# Mutating a minibinder against a CHCC-type zinc finger protein

The target is a zinc finger CHCC-type domain-containing protein from Alphaproteobacteria, possibly just one domain of it. The site combines short strands with neighbouring loops, and an 87-residue minibinder lies against it with two helices.

Target: MLECTSLYQNNKGETLEKLPKITNDEGKKRIVISYKKFNCLGASPPHDHPHIYLDMGEKEDIICPYCGTNFEYKA

Starting binder: SNPAEGMAEALVNALVNEGDPEEFVRVHARPIARNNVAFMASKEVRRAFADALKRKAEESPELSPEAVEALHRFADIVVETVEELLQ

Predicted structure:
Amino acid sequence: MLECTSLYQNNKGETLEKLPKITNDEGKKRIVISYKKFNCLGASPPHDHPHIYLDMGEKEDIICPYCGTNFEYKA
Amino acid sequence: SNPAEGMAEALVNALVNEGDPEEFVRVHARPIARNNVAFMASKEVRRAFADALKRKAEESPELSPEAVEALHRFADIVVETVEELLQ
């Protein structure tokens, strides 16, 4: 399958596959983004780590448990 | 706070949103360990991660008892996998 995309929804009815997918090919320690919910890939395929859904909740940052990238929220 | 705490918090939040504790452990625990072998080469660091994950899981009001138990196993699997890789 060229696109093995799950229509997986979280507990809030959100379709996680449609959220932004973020890579850190440059190896930055911090990436500033304007949203709190996204998927981290670590790097562009085929060098990506297992994709993981990250949600800052009420906080303004989150660290990816695979690659250690610190994502910071700024509206 | 420190990276071990931040990793633990991110994992709890991810499981809260994914909702399938056994699938979460199966998909993520061993790959997390493999990606973090260098960071967790220190016994103190991997114990800090495991303790943080178990504590944050127990403190989360949104996790079912099954999800909390799954995160305890997640922590144990990460520690055990890192130890195997360091041999």

Binder helix 1 runs past target I52, Y53, D55 and I62, while helix 2 covers target P50, P65 and Y66. All structures and outcomes here are computed, with each effect judged by comparing predicted interfaces, and nothing is measured. Each mutant is made from the running best, initially the starting binder, and mutations always refer to binder residues.

## N36->V

Given N36->V, the model expects greatly diminished binding. N36, on helix 2, hydrogen-bonds to the backbone of target P65. Valine's side chain cannot do that, which may be why the mutant finds no reliable placement.

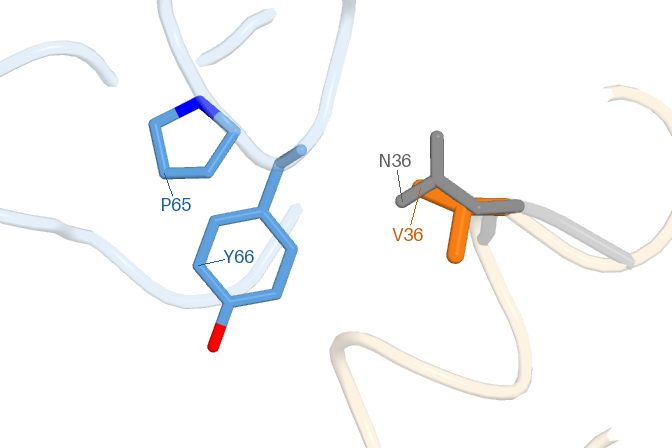
N36->V laid onto the earlier pose near target P65 and Y66, with the old side chain gray, the new one orange and target residues blue. These views use one predicted model apiece and draw its polar contacts as dashes; some don't hold up in repeat predictions, and the text doesn't count them.

## L11->H, N13->M and I32->L

If L11->H, N13->M and I32->L are introduced, the predicted verdict is severe impairment. L11 and I32 flank target P65 from the two helices, and N13 hydrogen-bonds to the backbone of target D55. The mutations alter both packing and polar chemistry, but with no dependable pose we cannot apportion blame.

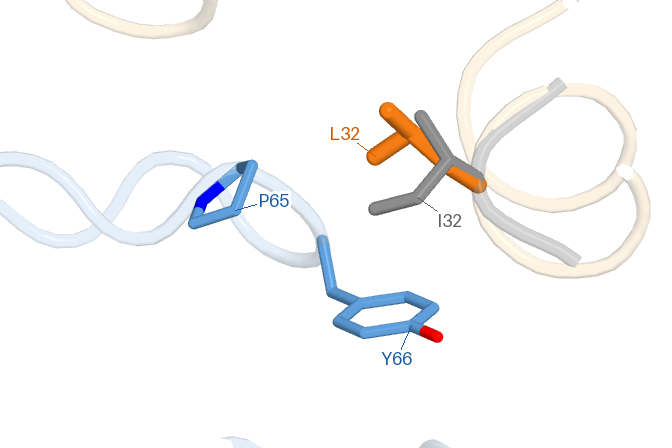
I32->L overlaid on the earlier pose beside target P65 and Y66.

## A14->S

Versus the running best, the A14->S mutant is probably a much stronger binder. A14, on helix 1, packs against target I52. Serine stays small and adds a hydrogen bond to the backbone of target Y53. Satisfying that strand backbone plausibly outweighs the loss of a backbone hydrogen bond between binder N17 and target N11. This becomes the running best.

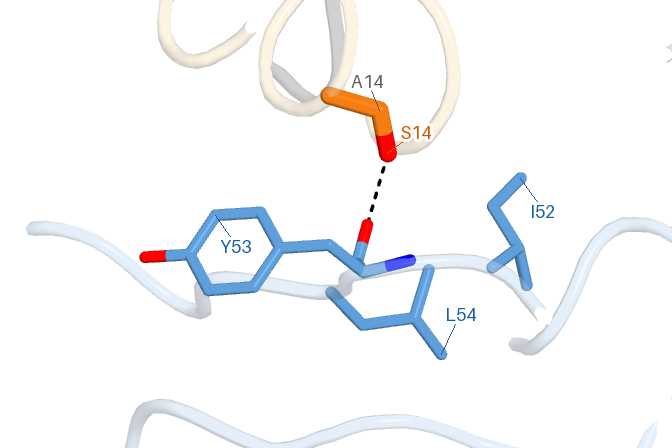
A14->S beside target I52, Y53 and L54.

## N13->T

With N13->T, the model expects much poorer binding and cannot settle on a pose. Threonine is polar but shorter and branched, so in this setting it may struggle to replace the hydrogen bond from N13 to the backbone of target D55.

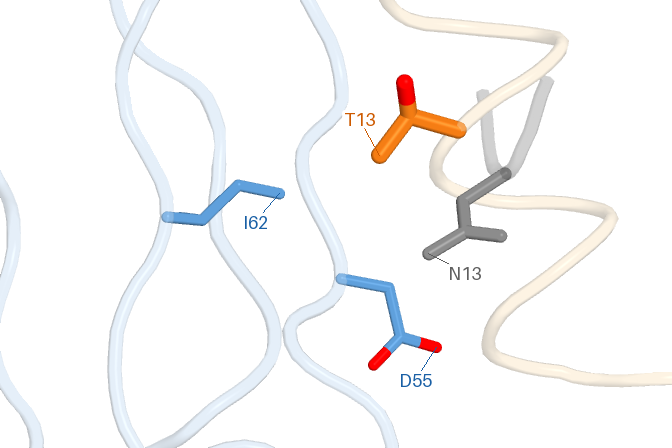
N13->T near target D55 and I62.

## E9->A, A10->M and I32->V

Introducing E9->A, A10->M and I32->V brings a large predicted impairment. The mutant removes the E9 salt bridge to target K59, adds bulk facing target I62, and trims the side chain on target P65 and Y66. No convincing complex emerges to separate these effects.

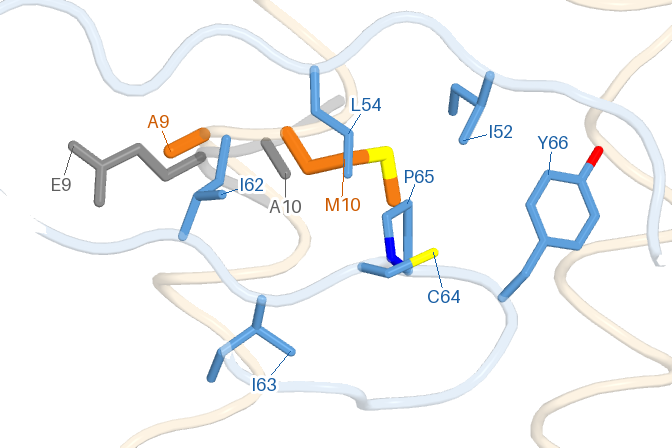
A10->M and E9->A superimposed on the earlier pose, with target I52, L54, I62 and P65 among the residues drawn.

## N17->Y

The N17->Y mutant is probably stronger than the running best. N17, on helix 1, hydrogen-bonds to target N10 and D55 and touches target Y53. Tyrosine gives up the D55 bond, bonds to N10 through its own backbone, and packs against target E14, L16, L19, K37 and Y53. Covering this largely nonpolar patch is the likely gain, and Y17 is carried forward.

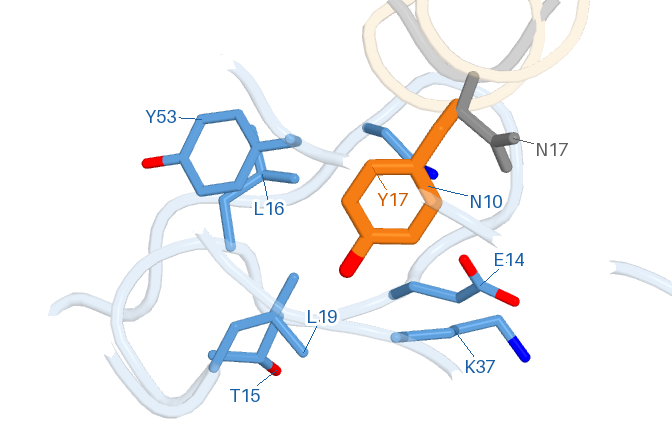
N17->Y among target N10, E14, L16, L19, K37 and Y53.

## M7->D, Y17->S and E18->H

Given M7->D, Y17->S and E18->H, binding is expected to fall sharply. Aspartate puts a charge where M7 packs on target P65, serine is too small to cover the Y17 patch, and histidine replaces a glutamate resting on target Y53. Any could contribute, and the pose is too uncertain to tell.

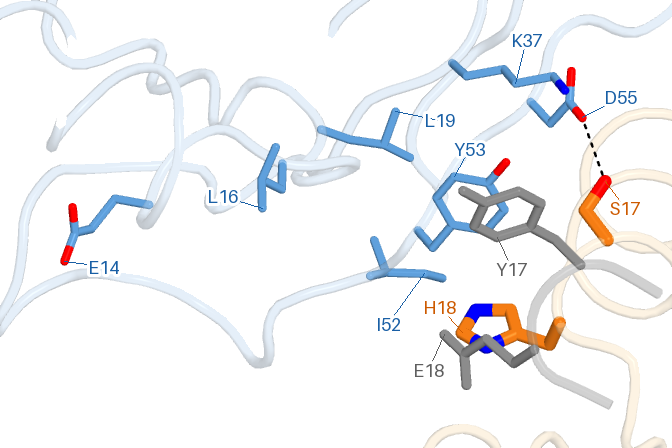
Y17->S and E18->H near target L16, L19, K37 and Y53.

## E23->R

If E23->R is introduced, the prediction is essentially no change. E23, on helix 2, has no persistent target contact, and arginine only grazes target Y8, so the charge reversal seems peripheral. Binder E18 gains a hydrogen bond to the backbone of target Y53, without evident benefit. The running best stands.

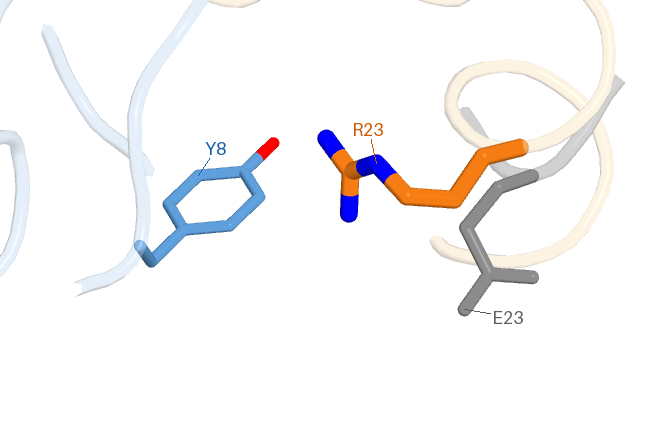
E23->R near target Y8.

## L11->F, Y17->F and I32->W

Against the running best, the mutant with L11->F, Y17->F and I32->W is probably far weaker. Large rings replace the aliphatic side chains around target P65 and may crowd it, while position 17 loses its hydroxyl. With no trustworthy pose, this says little about F17 alone.

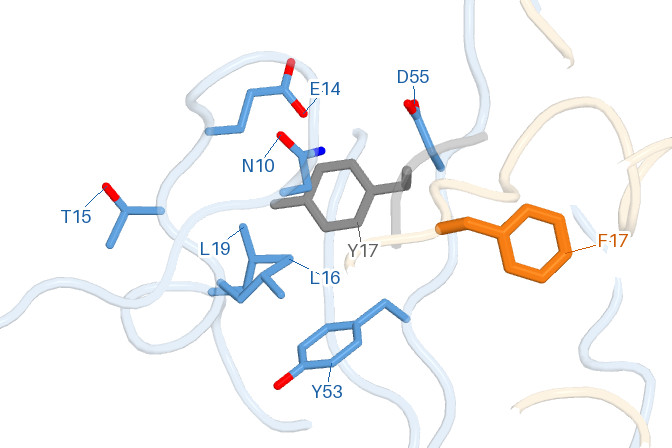
Y17->F placed on the earlier pose near target N10, L16, L19 and Y53.

## S14->F, E18->W and E62->I

For S14->F, E18->W and E62->I, the model expects greatly reduced binding. F14 packs on target I52 and Y53 but lacks serine's hydrogen bond. W18 leaves Y53 and just brushes target K12, and the binder's loop residue 62 loses its salt bridge to K12. The pose shifts, and binder Y17 loses target E14, L19 and K37. The added bulk may displace helix 1, though no mutation is isolated.

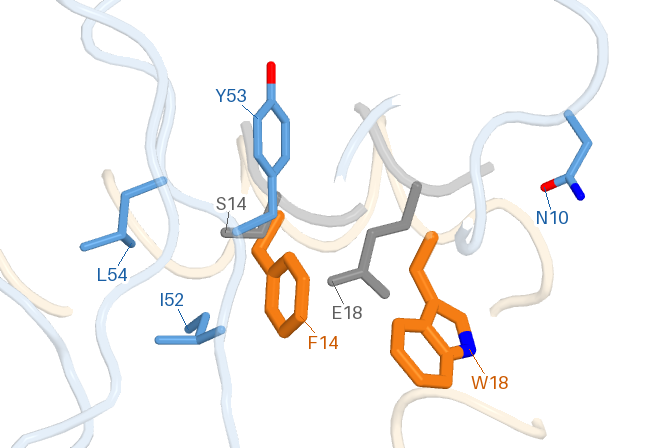
S14->F and E18->W beside target N10, I52, Y53 and L54.

## E18->A, I32->A and N35->V

With E18->A, I32->A and N35->V in place, the predicted verdict is heavy impairment. A18 only skims target N10, L16 and Y53. A32 loses target P65 and scarcely reaches target Y66, while V35 still packs on Y66 as asparagine does. Binder H28 gains a backbone hydrogen bond to Y66, but binder A10 loses P65. Thinner packing on both helices is a reasonable explanation.

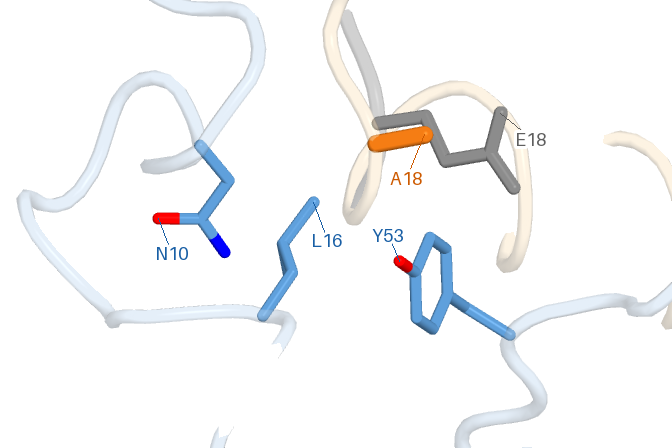
E18->A facing target N10, L16 and Y53.

## A10->M

The A10->M mutant is probably weaker than the running best. Methionine keeps alanine's contacts with target I62 and P65 and also reaches target L54, and binder E18 bonds to the backbone of target Y53. However, binder M7 and L11 come off P65, and E9 stops packing on target K59. The longer side chain appears to prop its neighbours away.

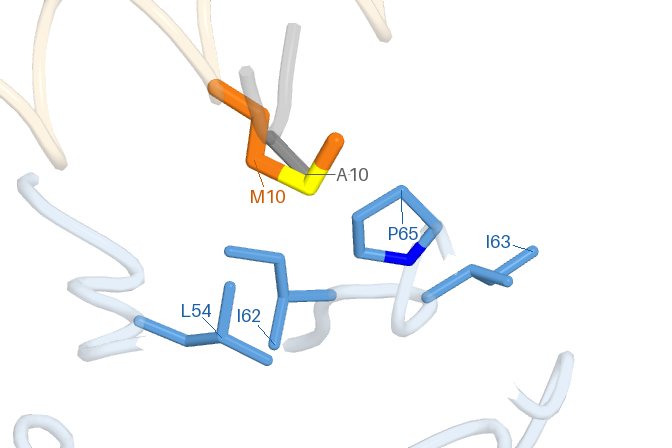
A10->M against target L54, I62, I63 and P65.

## I32->V

Given I32->V, the model expects about the same binding. Valine loses target P65 but keeps target Y66, suggesting that the Y66 contact matters more here. This mutation is therefore unlikely to explain the earlier loss with E9->A and A10->M by itself. The running best keeps I32.

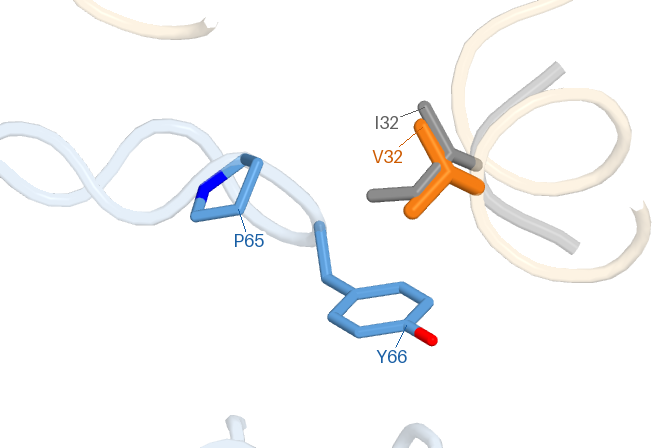
I32->V beside target P65 and Y66.

## S14->W

If S14->W is introduced, the forecast is drastic impairment, with no credible pose. Serine fits against target I52 and bonds to the backbone of target Y53. Tryptophan probably cannot fit so close to the strand, consistent with the mutant containing F14.

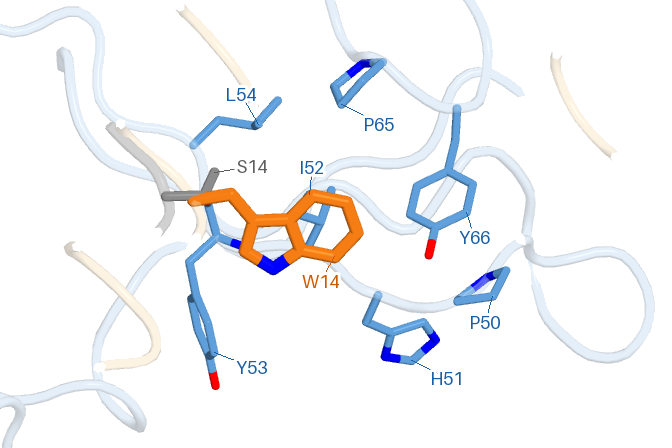
S14->W laid over the earlier pose near target I52, Y53 and L54.

## Y17->W

Versus the running best, Y17->W probably gives a weaker binder. Tryptophan keeps target L16, L19, K37 and Y53, adds target L54 and D55, and leaves target E14. It packs on target N10 without the backbone hydrogen bond, and binder E62 loses its salt bridge to target K12. The bulkier ring may cover the patch at the expense of backbone placement.

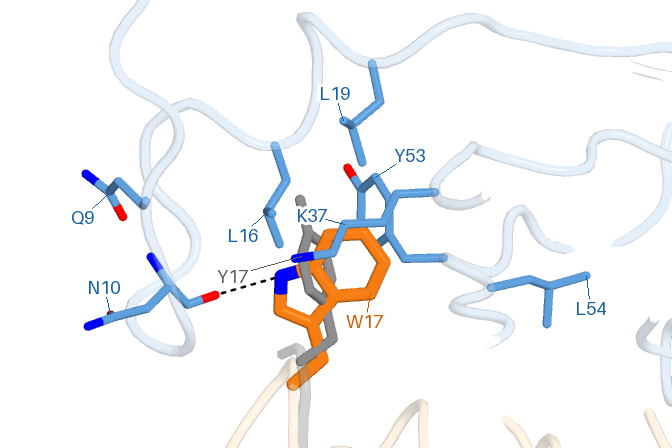
Y17->W among target N10, L16, L19, K37, Y53 and L54.

## E18->I

With E18->I, the model expects far poorer binding and offers no clear placement. Glutamate packs on target Y53 and sometimes bonds to its backbone. A branched hydrocarbon lacks that flexibility and polar tip, which may explain the loss.

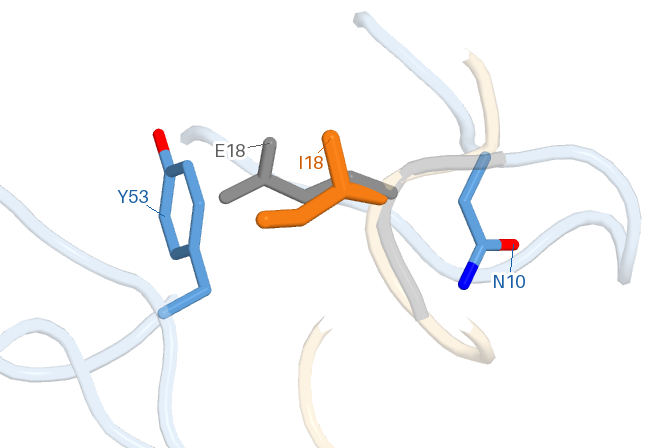
E18->I mapped onto the earlier pose near target N10 and Y53.

## N13->T, Y17->M and E23->R

Introducing N13->T, Y17->M and E23->R yields a predicted improvement. T13 preserves the hydrogen bond to the backbone of target D55. M17 keeps its backbone bond to target N10 and its packing on target L16, K37 and Y53, trading target E14 and L19 for L54 and D55. R23 makes no lasting contact. Binder E18 bonds to the backbone of Y53, while binder E62 loses its salt bridge to target K12.

N13->T alone was strongly unfavourable when position 17 was asparagine, so its effect evidently depends on context. Flexible methionine may help it fit, but the contacts do not settle this and no single mutation earns the credit. All three are kept.

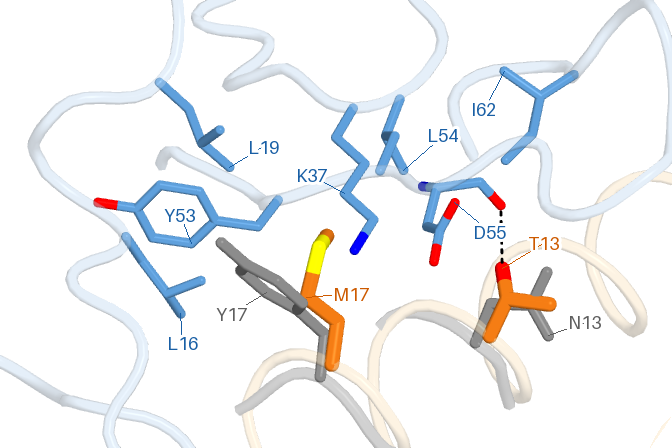
Y17->M and N13->T near target L16, K37, Y53, L54, D55 and I62.

## What this target wants from a binder

The best design overall carries N13->T, A14->S, N17->M and E23->R. Its interface is confidently modelled, and it is predicted to bind far better than the start.

Final binder: SNPAEGMAEALVTSLVMEGDPERFVRVHARPIARNNVAFMASKEVRRAFADALKRKAEESPELSPEAVEALHRFADIVVETVEELLQ

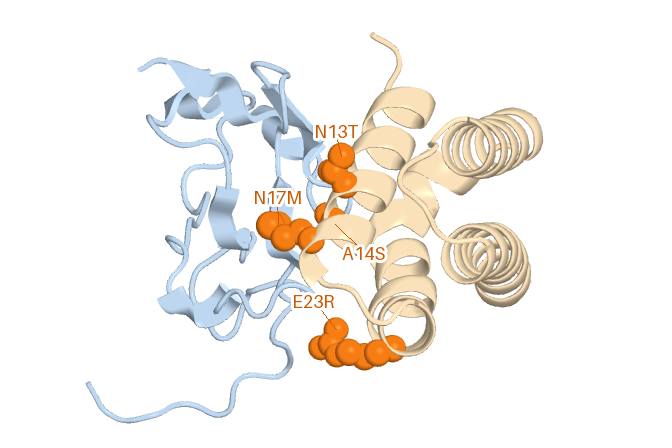
The final complex, with the target pale blue, the binder pale orange and side chains that differ from the start as orange spheres.

Along the target's I52 to D55 strand, the predictions favor side chains that hydrogen-bond to the backbone: a small serine at binder position 14, a flexible glutamate at 18, and asparagine or, in the right context, threonine at 13. At 17 they favor tyrosine or methionine, covering target L16, K37 and Y53 while the binder backbone bonds to target N10.

Around target P65 and Y66, the favored designs keep a small A10, nonpolar M7 and L11, isoleucine or valine at 32, and the N36 hydrogen bond. Binder H28, P31 and N35 on target Y66 and the E9 salt bridge to target K59 persist, though none is tested alone. Position 23 appears permissive.

The predictions argue against bulk at 10 or 14, tryptophan at 17, and branched nonpolar replacements for E18 or N36. Extra packing seems to pay only when the neighbouring residues stay seated against the target.